Cgi121 from Schizosaccharomyces pombe is a subunit of the EKC/KEOPS complex. The site in question combined its N-terminal loop, a helix rich in charged residues and a more hydrophobic stretch near its C-terminus.

Target sequence: MILPLFPETQVHVFVYENVSNCAAIHEQLISQNPIYDYAFLDAATILYKKQVYSAIIRALEDRRDEQMKTKTIHSEVILSLSPKTEISSAFRQFSMTKKSKNIVVVKIDSKLTEEEEFERLDKLVEGNRVEFSDEELQKLIDFKVLKKNYKLDPSTLENPLASILSSIALRGYS

The binder was a nanobody, numbered here sequentially along its chain: QVQLVESGGGLVQAGGSLRLSCAASGRTFSGYAMAWFRRAPGKEREFVAAISWRGGSTFYTDSVKGRFTISRDHAKNTVSLQMNSLRPEDTAVYYCAAEPGYALFDTASEYDYWGQGTRVTVSA

Initially, its CDR2 residue R54 formed a salt bridge with target D62, while Y102 in CDR3 lay against the charged helix. All structures and outcomes were computed rather than measured, with each mutant judged by a model's assessment of its predicted interface.

## Mutant 1: S30K, A50V

Combining S30K in CDR1 with A50V in CDR2 gave a design that ranked better than the start. S30 had only grazed target L170, whereas the longer lysine packed against it. Position 50 made no lasting target contact, but binder S52 and G56 gained hydrogen bonds to target E61 and R64, respectively. Either substitution could have helped, and both entered the working design.

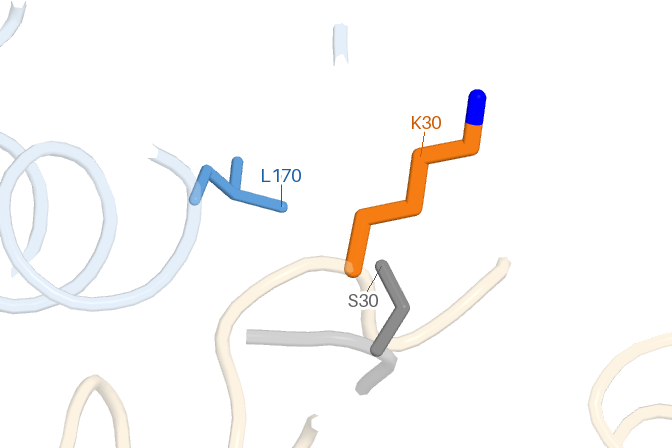
S30K beside target L170, with the old side chain gray, the new one orange and the target blue. Only one of the repeated predictions is pictured each time, with dashes for its possible hydrogen bonds; the text goes by what most predictions agree on, which may be fewer bonds.

## Mutant 2: R54I, G101W, Y102M, F105Y

R54I in CDR2, with G101W, Y102M and F105Y in CDR3, made binding far less likely, by the model. The nanobody could no longer be placed reliably. R54 had formed salt bridges with target E61, D62 and D65, which isoleucine cannot do, and methionine lacks the hydroxyl with which Y102 could bond to E61. Tryptophan may also have crowded position 101. Nothing was kept.

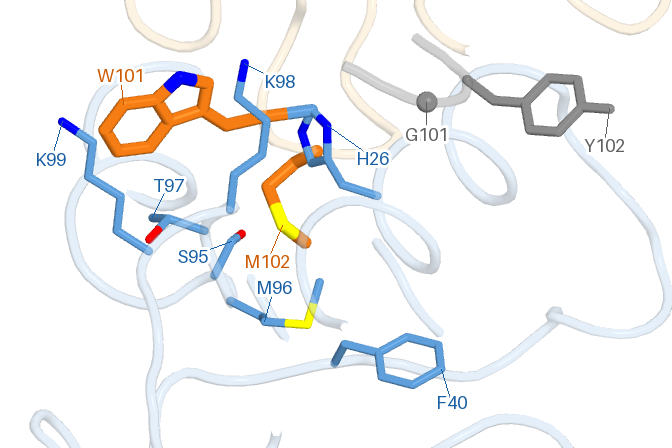
Y102M and G101W, with the old binder laid onto the new pose near target H26, F40 and S95 to K99.

## Mutant 3: V50T, G101A

V50T and G101A together ranked far worse and were discarded. Again, the model found no convincing placement. V50 had no persistent target contact, while G101 had skimmed target L165, S166 and A169. Both replacements of this glycine accompanied a lost pose, suggesting a tight space or a backbone shape that needs glycine, although neither was tested alone.

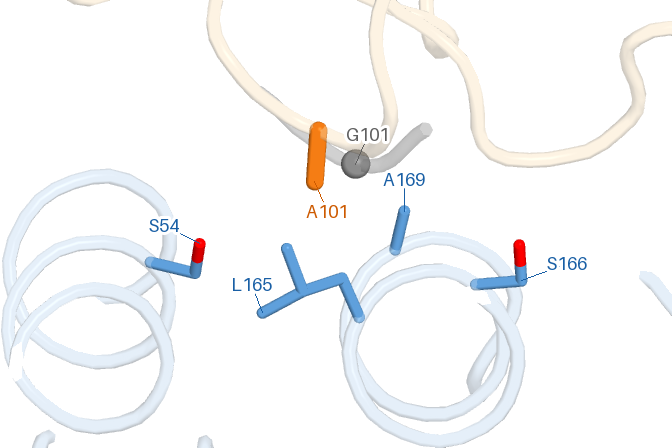
G101A near target S54, L165, S166 and A169.

## Mutant 4: R27S, V50T, G56S, L104I, D106N

With R27S, V50T, G56S, L104I and D106N, the nanobody was predicted to bind much more tightly, and it became the working design. In CDR2, S56 added a hydrogen bond to target E61 while keeping the backbone bond to R64. In CDR3, the uncharged N106 met target P4, and I104 held target K50 and Y53 but released I57. The credit cannot be divided, though T50's presence here points to G101A as the earlier problem.

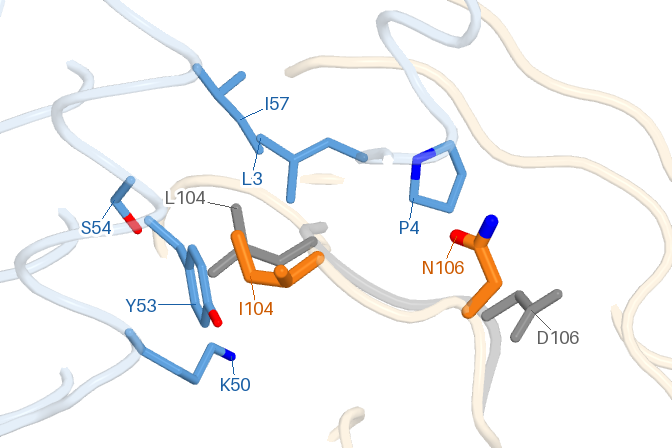
L104I and D106N with target P4, K50, Y53 and I57.

## Mutant 5: S27F, G31P

The CDR1 pair S27F and G31P was predicted to be strongly deleterious and was dropped. Position 27 stayed off the interface. Proline pressed against target S166, A169 and L170, which glycine had merely brushed, but binder K30 lost L170 and S52 lost its bond to target E61. Proline's rigid ring may have shifted the loops.

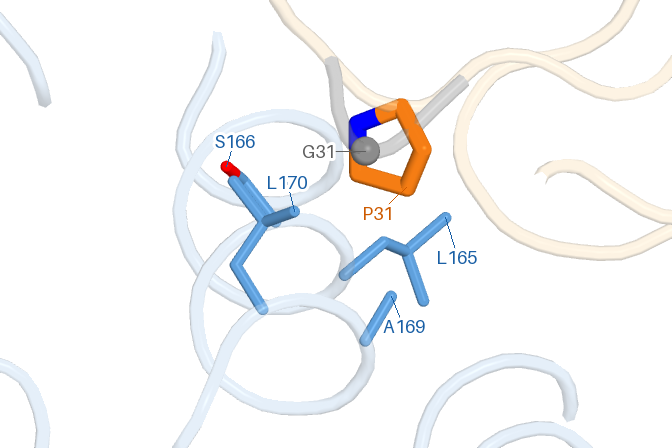
G31P beside target L165, S166, A169 and L170.

## Mutant 6: S27F, F59I

S27F with F59I ranked worse, leaving the working design unchanged. In CDR2, I59 touched target L5 as well as P4, while F27 found no partner. However, binder S52 lost its hydrogen bond to target E61, and R54 stopped packing there. Those losses may have outweighed the added hydrophobic contact.

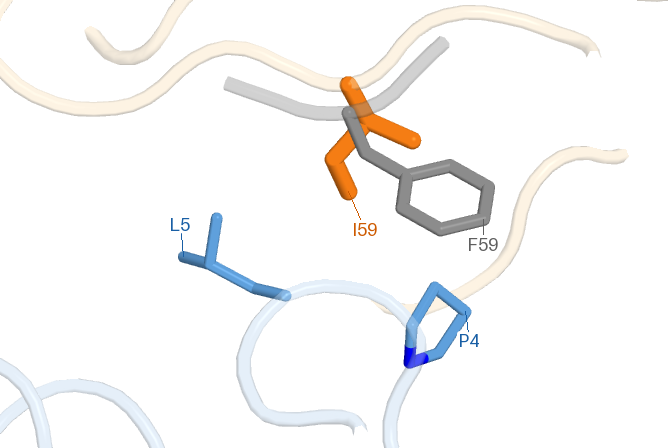
F59I next to target P4 and L5.

## Mutant 7: S27F, Y32F

Weaker binding was predicted for S27F plus Y32F, so neither was retained. These CDR1 positions had no stable target contact before or after. Removing the tyrosine hydroxyl might have altered the loop's support, but the contacts offer no clear explanation.

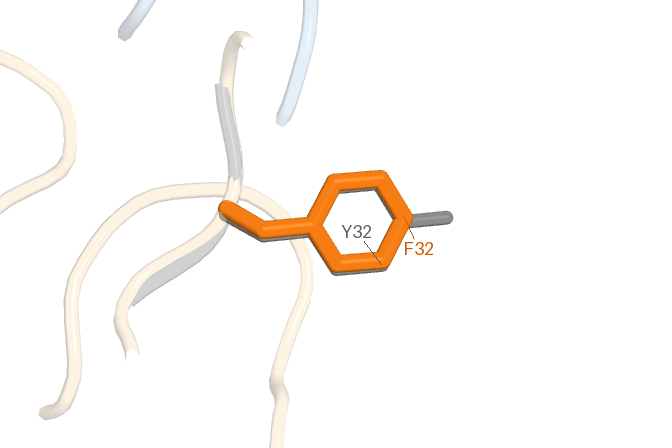
Y32F, with no target residue close enough to draw.

## Mutant 8: S27F, I104V

S27F with I104V was predicted to be neutral and was not adopted. The smaller valine preserved packing against target K50 and Y53. Since F27 was tolerated here, its partners probably caused the preceding declines. Binder R54 again stopped packing against target E61, so that loss need not be costly.

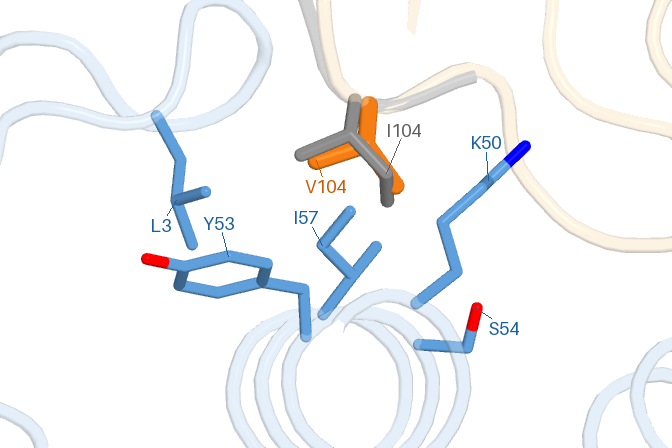
I104V among target L3, K50, Y53, S54 and I57.

## Mutant 9: K30W, R54F, I104M

K30W, R54F and I104M ranked far below the working design and were rejected. W30 still covered target L170, and M104 extended its reach to target S54 and I57. F54 rested against target L170 and Y173, but arginine's salt bridges to E61 and D62 and hydrogen bonds to Q67 and Y173 were gone. Hydrophobic packing apparently could not replace that polar network.

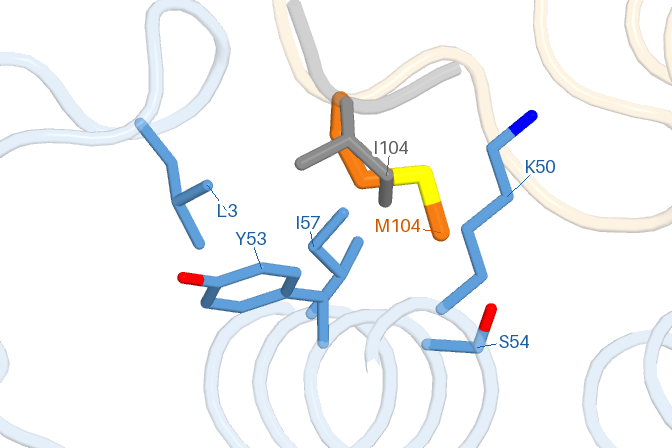
I104M with target K50, Y53, S54 and I57.

## Mutant 10: S27R, A35G, F105Y

S27R, A35G and F105Y were predicted to be beneficial, and all entered the working design. Y105 kept an aromatic ring against target M1 and Y53 and also reached K50. Target D65 gained a salt bridge from binder R54 and a hydrogen bond from S56. Neither CDR1 position engaged the target, so any contribution from them was presumably indirect.

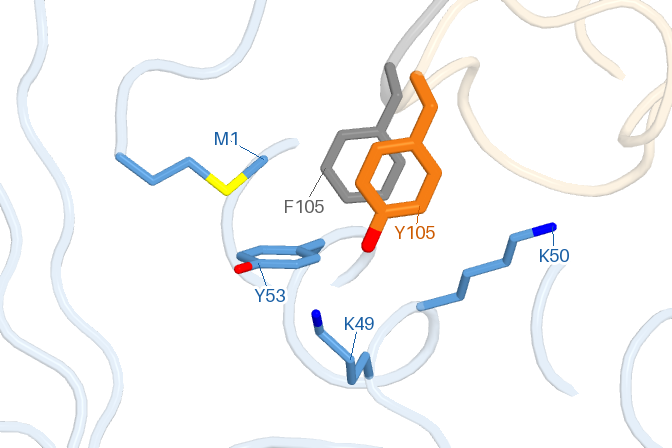
F105Y beside target M1, K49, K50 and Y53.

## Mutant 11: W53M, F59W, Y105N, D112N

By the model, a mutant carrying W53M, F59W, Y105N and D112N was much less likely to bind, and it was set aside. The small, polar N105 gave up the ring's packing against target M1, K50 and Y53. W59 met target L5 instead of P4, M53 retained target L170, and N112 lay off the interface. Losing the ring at 105 is one plausible cause among several.

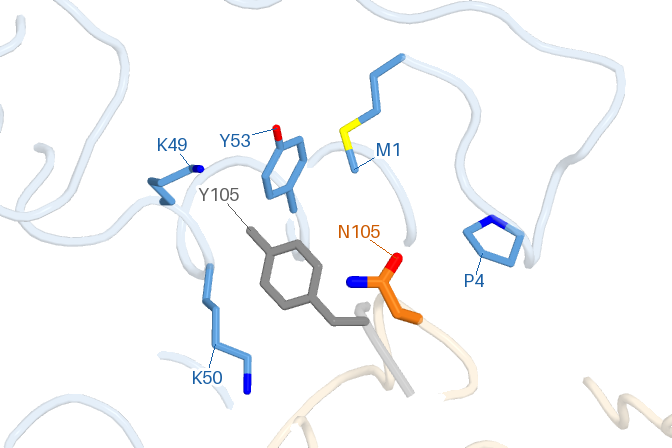
Y105N near target M1, P4, K49, K50 and Y53.

## Mutant 12: G35A, T107E

G35A and T107E left the ranking about the same and were not carried forward. Neither position held a target contact in either form, although binder P100 picked up target L165. Restoring alanine at little apparent cost suggests that A35G had contributed little earlier.

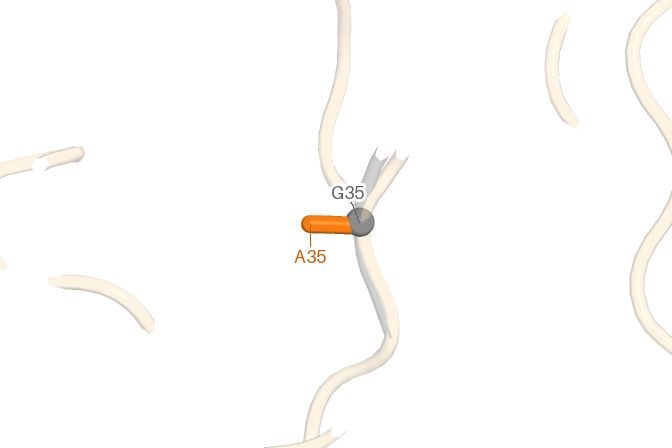
G35A, with no target residue near enough to show.

## Mutant 13: S57A, E99T, N106S, S109D

S57A, E99T, N106S and S109D ranked slightly better, giving a new working design. In CDR2, A57 traded serine's hydrogen bonds to target E61 and R64 for packing against E61, perhaps affordable because neighbouring residues already bonded to that glutamate. S106 settled against target P4. Positions 99 and 109 in CDR3 changed charge without engaging the target.

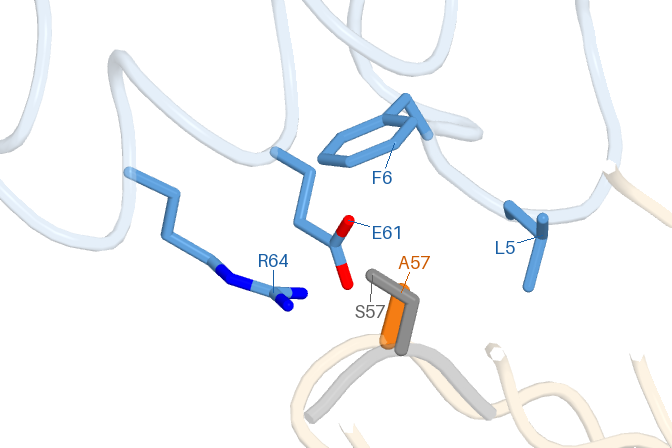
S57A with target L5, F6, E61 and R64.

## Mutant 14: F59V, I104F

The F59V and I104F mutant was predicted to bind more weakly and was dropped. V59 retained target P4 and L5, and F104 added target S54 to its contacts. Yet binder A57 and Y102 stopped packing against target E61, and P100 left target L165. The bulkier ring may have displaced CDR3, or valine may have filled its space less well.

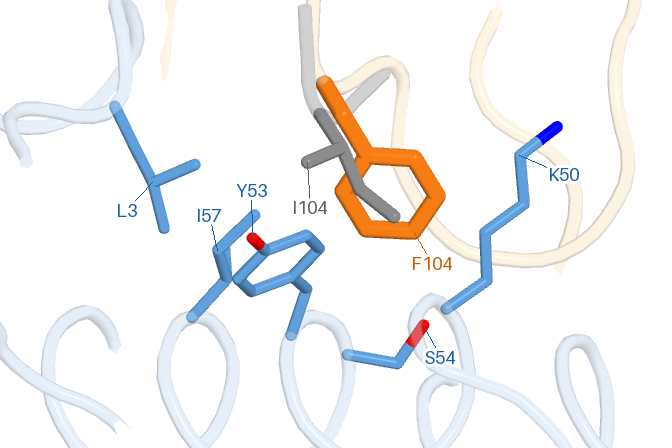
I104F among target L3, K50, Y53, S54 and I57.

## Mutant 15: Y105F, S106N

The reversions Y105F and S106N were predicted to make little difference, and the working design stood. F105 kept target Y53 but lost M1, while N106 packed against target P4 as serine had. The ring at 105 therefore seemed more important than its hydroxyl.

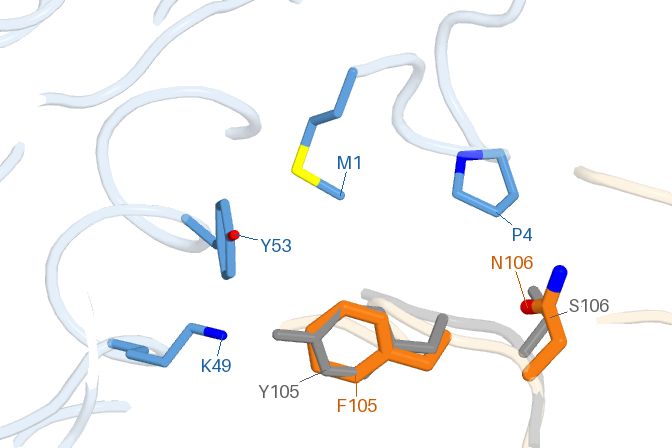
Y105F and S106N near target M1, P4, K49 and Y53.

## Mutant 16: T58I, T99V, S106N

T58I, T99V and S106N ranked about level with the working design and were not kept. I58 in CDR2 only brushed target L5 and R64, V99 had no lasting partner, and N106 stayed on target P4. The added hydrophobic groups probably found little surface to bury.

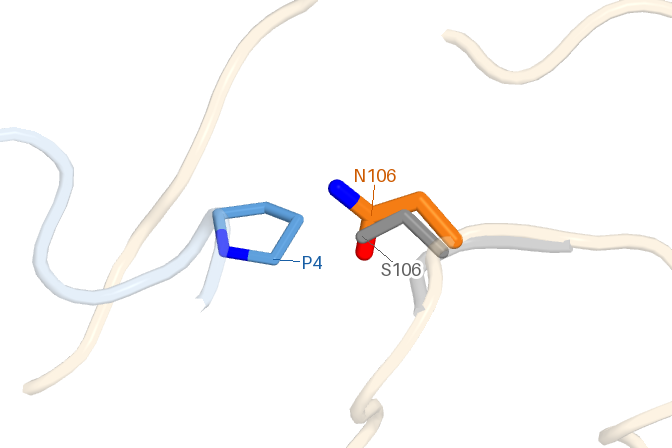
S106N beside target P4.

## Mutant 17: G31T

On its own, G31T was predicted to be highly deleterious and was rejected. Threonine packed against target L170, but binder K30 and W53 both lost that residue, despite gaining hydrogen bonds to the target backbone. As with proline, a side chain here seemed to disturb a close fit that glycine allowed.

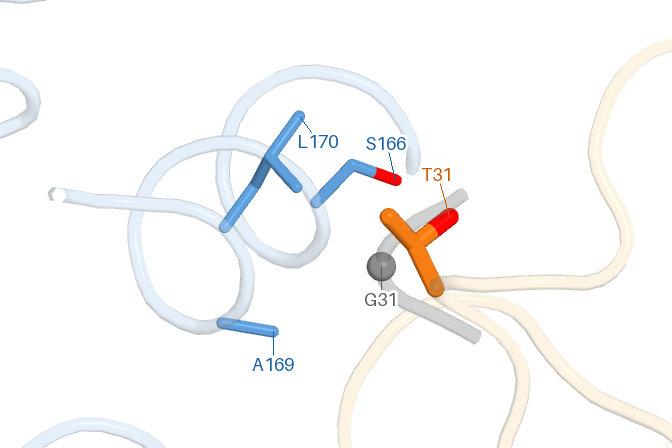
G31T next to target S166, A169 and L170.

## The final design

Mutant 13 was the best overall, ranking far better than the start, with a confidently predicted interface. It carried S30K, A35G, A50T, G56S, S57A, E99T, L104I, F105Y, D106S and S109D.

Final sequence: QVQLVESGGGLVQAGGSLRLSCAASGRTFKGYAMGWFRRAPGKEREFVATISWRGSATFYTDSVKGRFTISRDHAKNTVSLQMNSLRPEDTAVYYCAATPGYAIYSTADEYDYWGQGTRVTVSA

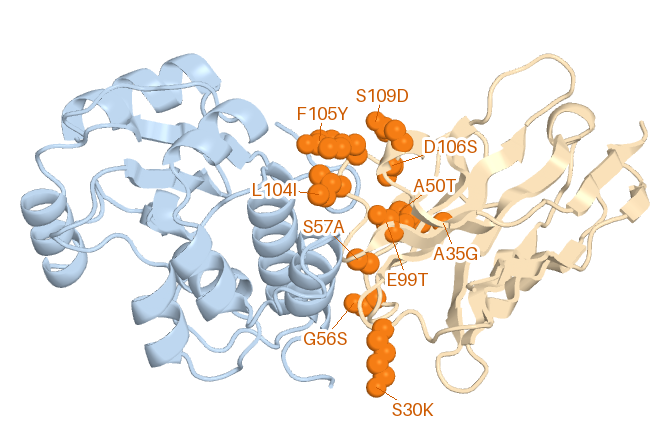
The final complex, with the target pale blue, the binder pale orange and side chains that differ from the start as orange spheres.

The predictions favored a polar CDR2 facing the target's acidic E61, D62 and D65, with arginine at binder position 54 for salt bridges and small hydrogen-bonding residues at 52 and 56. In CDR3, they favored Y102 lying along that helix and bonding to E61, a modest branched side chain at 104, and an aromatic ring at 105 against target Y53. At the edges, binder K30 and W53 covered target L170, F59 covered target P4 and L5, and either serine or asparagine suited 106.

The predictions disfavored replacing binder G31 and, on evidence from combined substitutions only, replacing G101, making 54 hydrophobic, exchanging F59 or removing the ring at 105. Extra hydrophobic contact did not pay in the model when it came at the expense of the polar network around target E61 or the close fit against the C-terminal helix.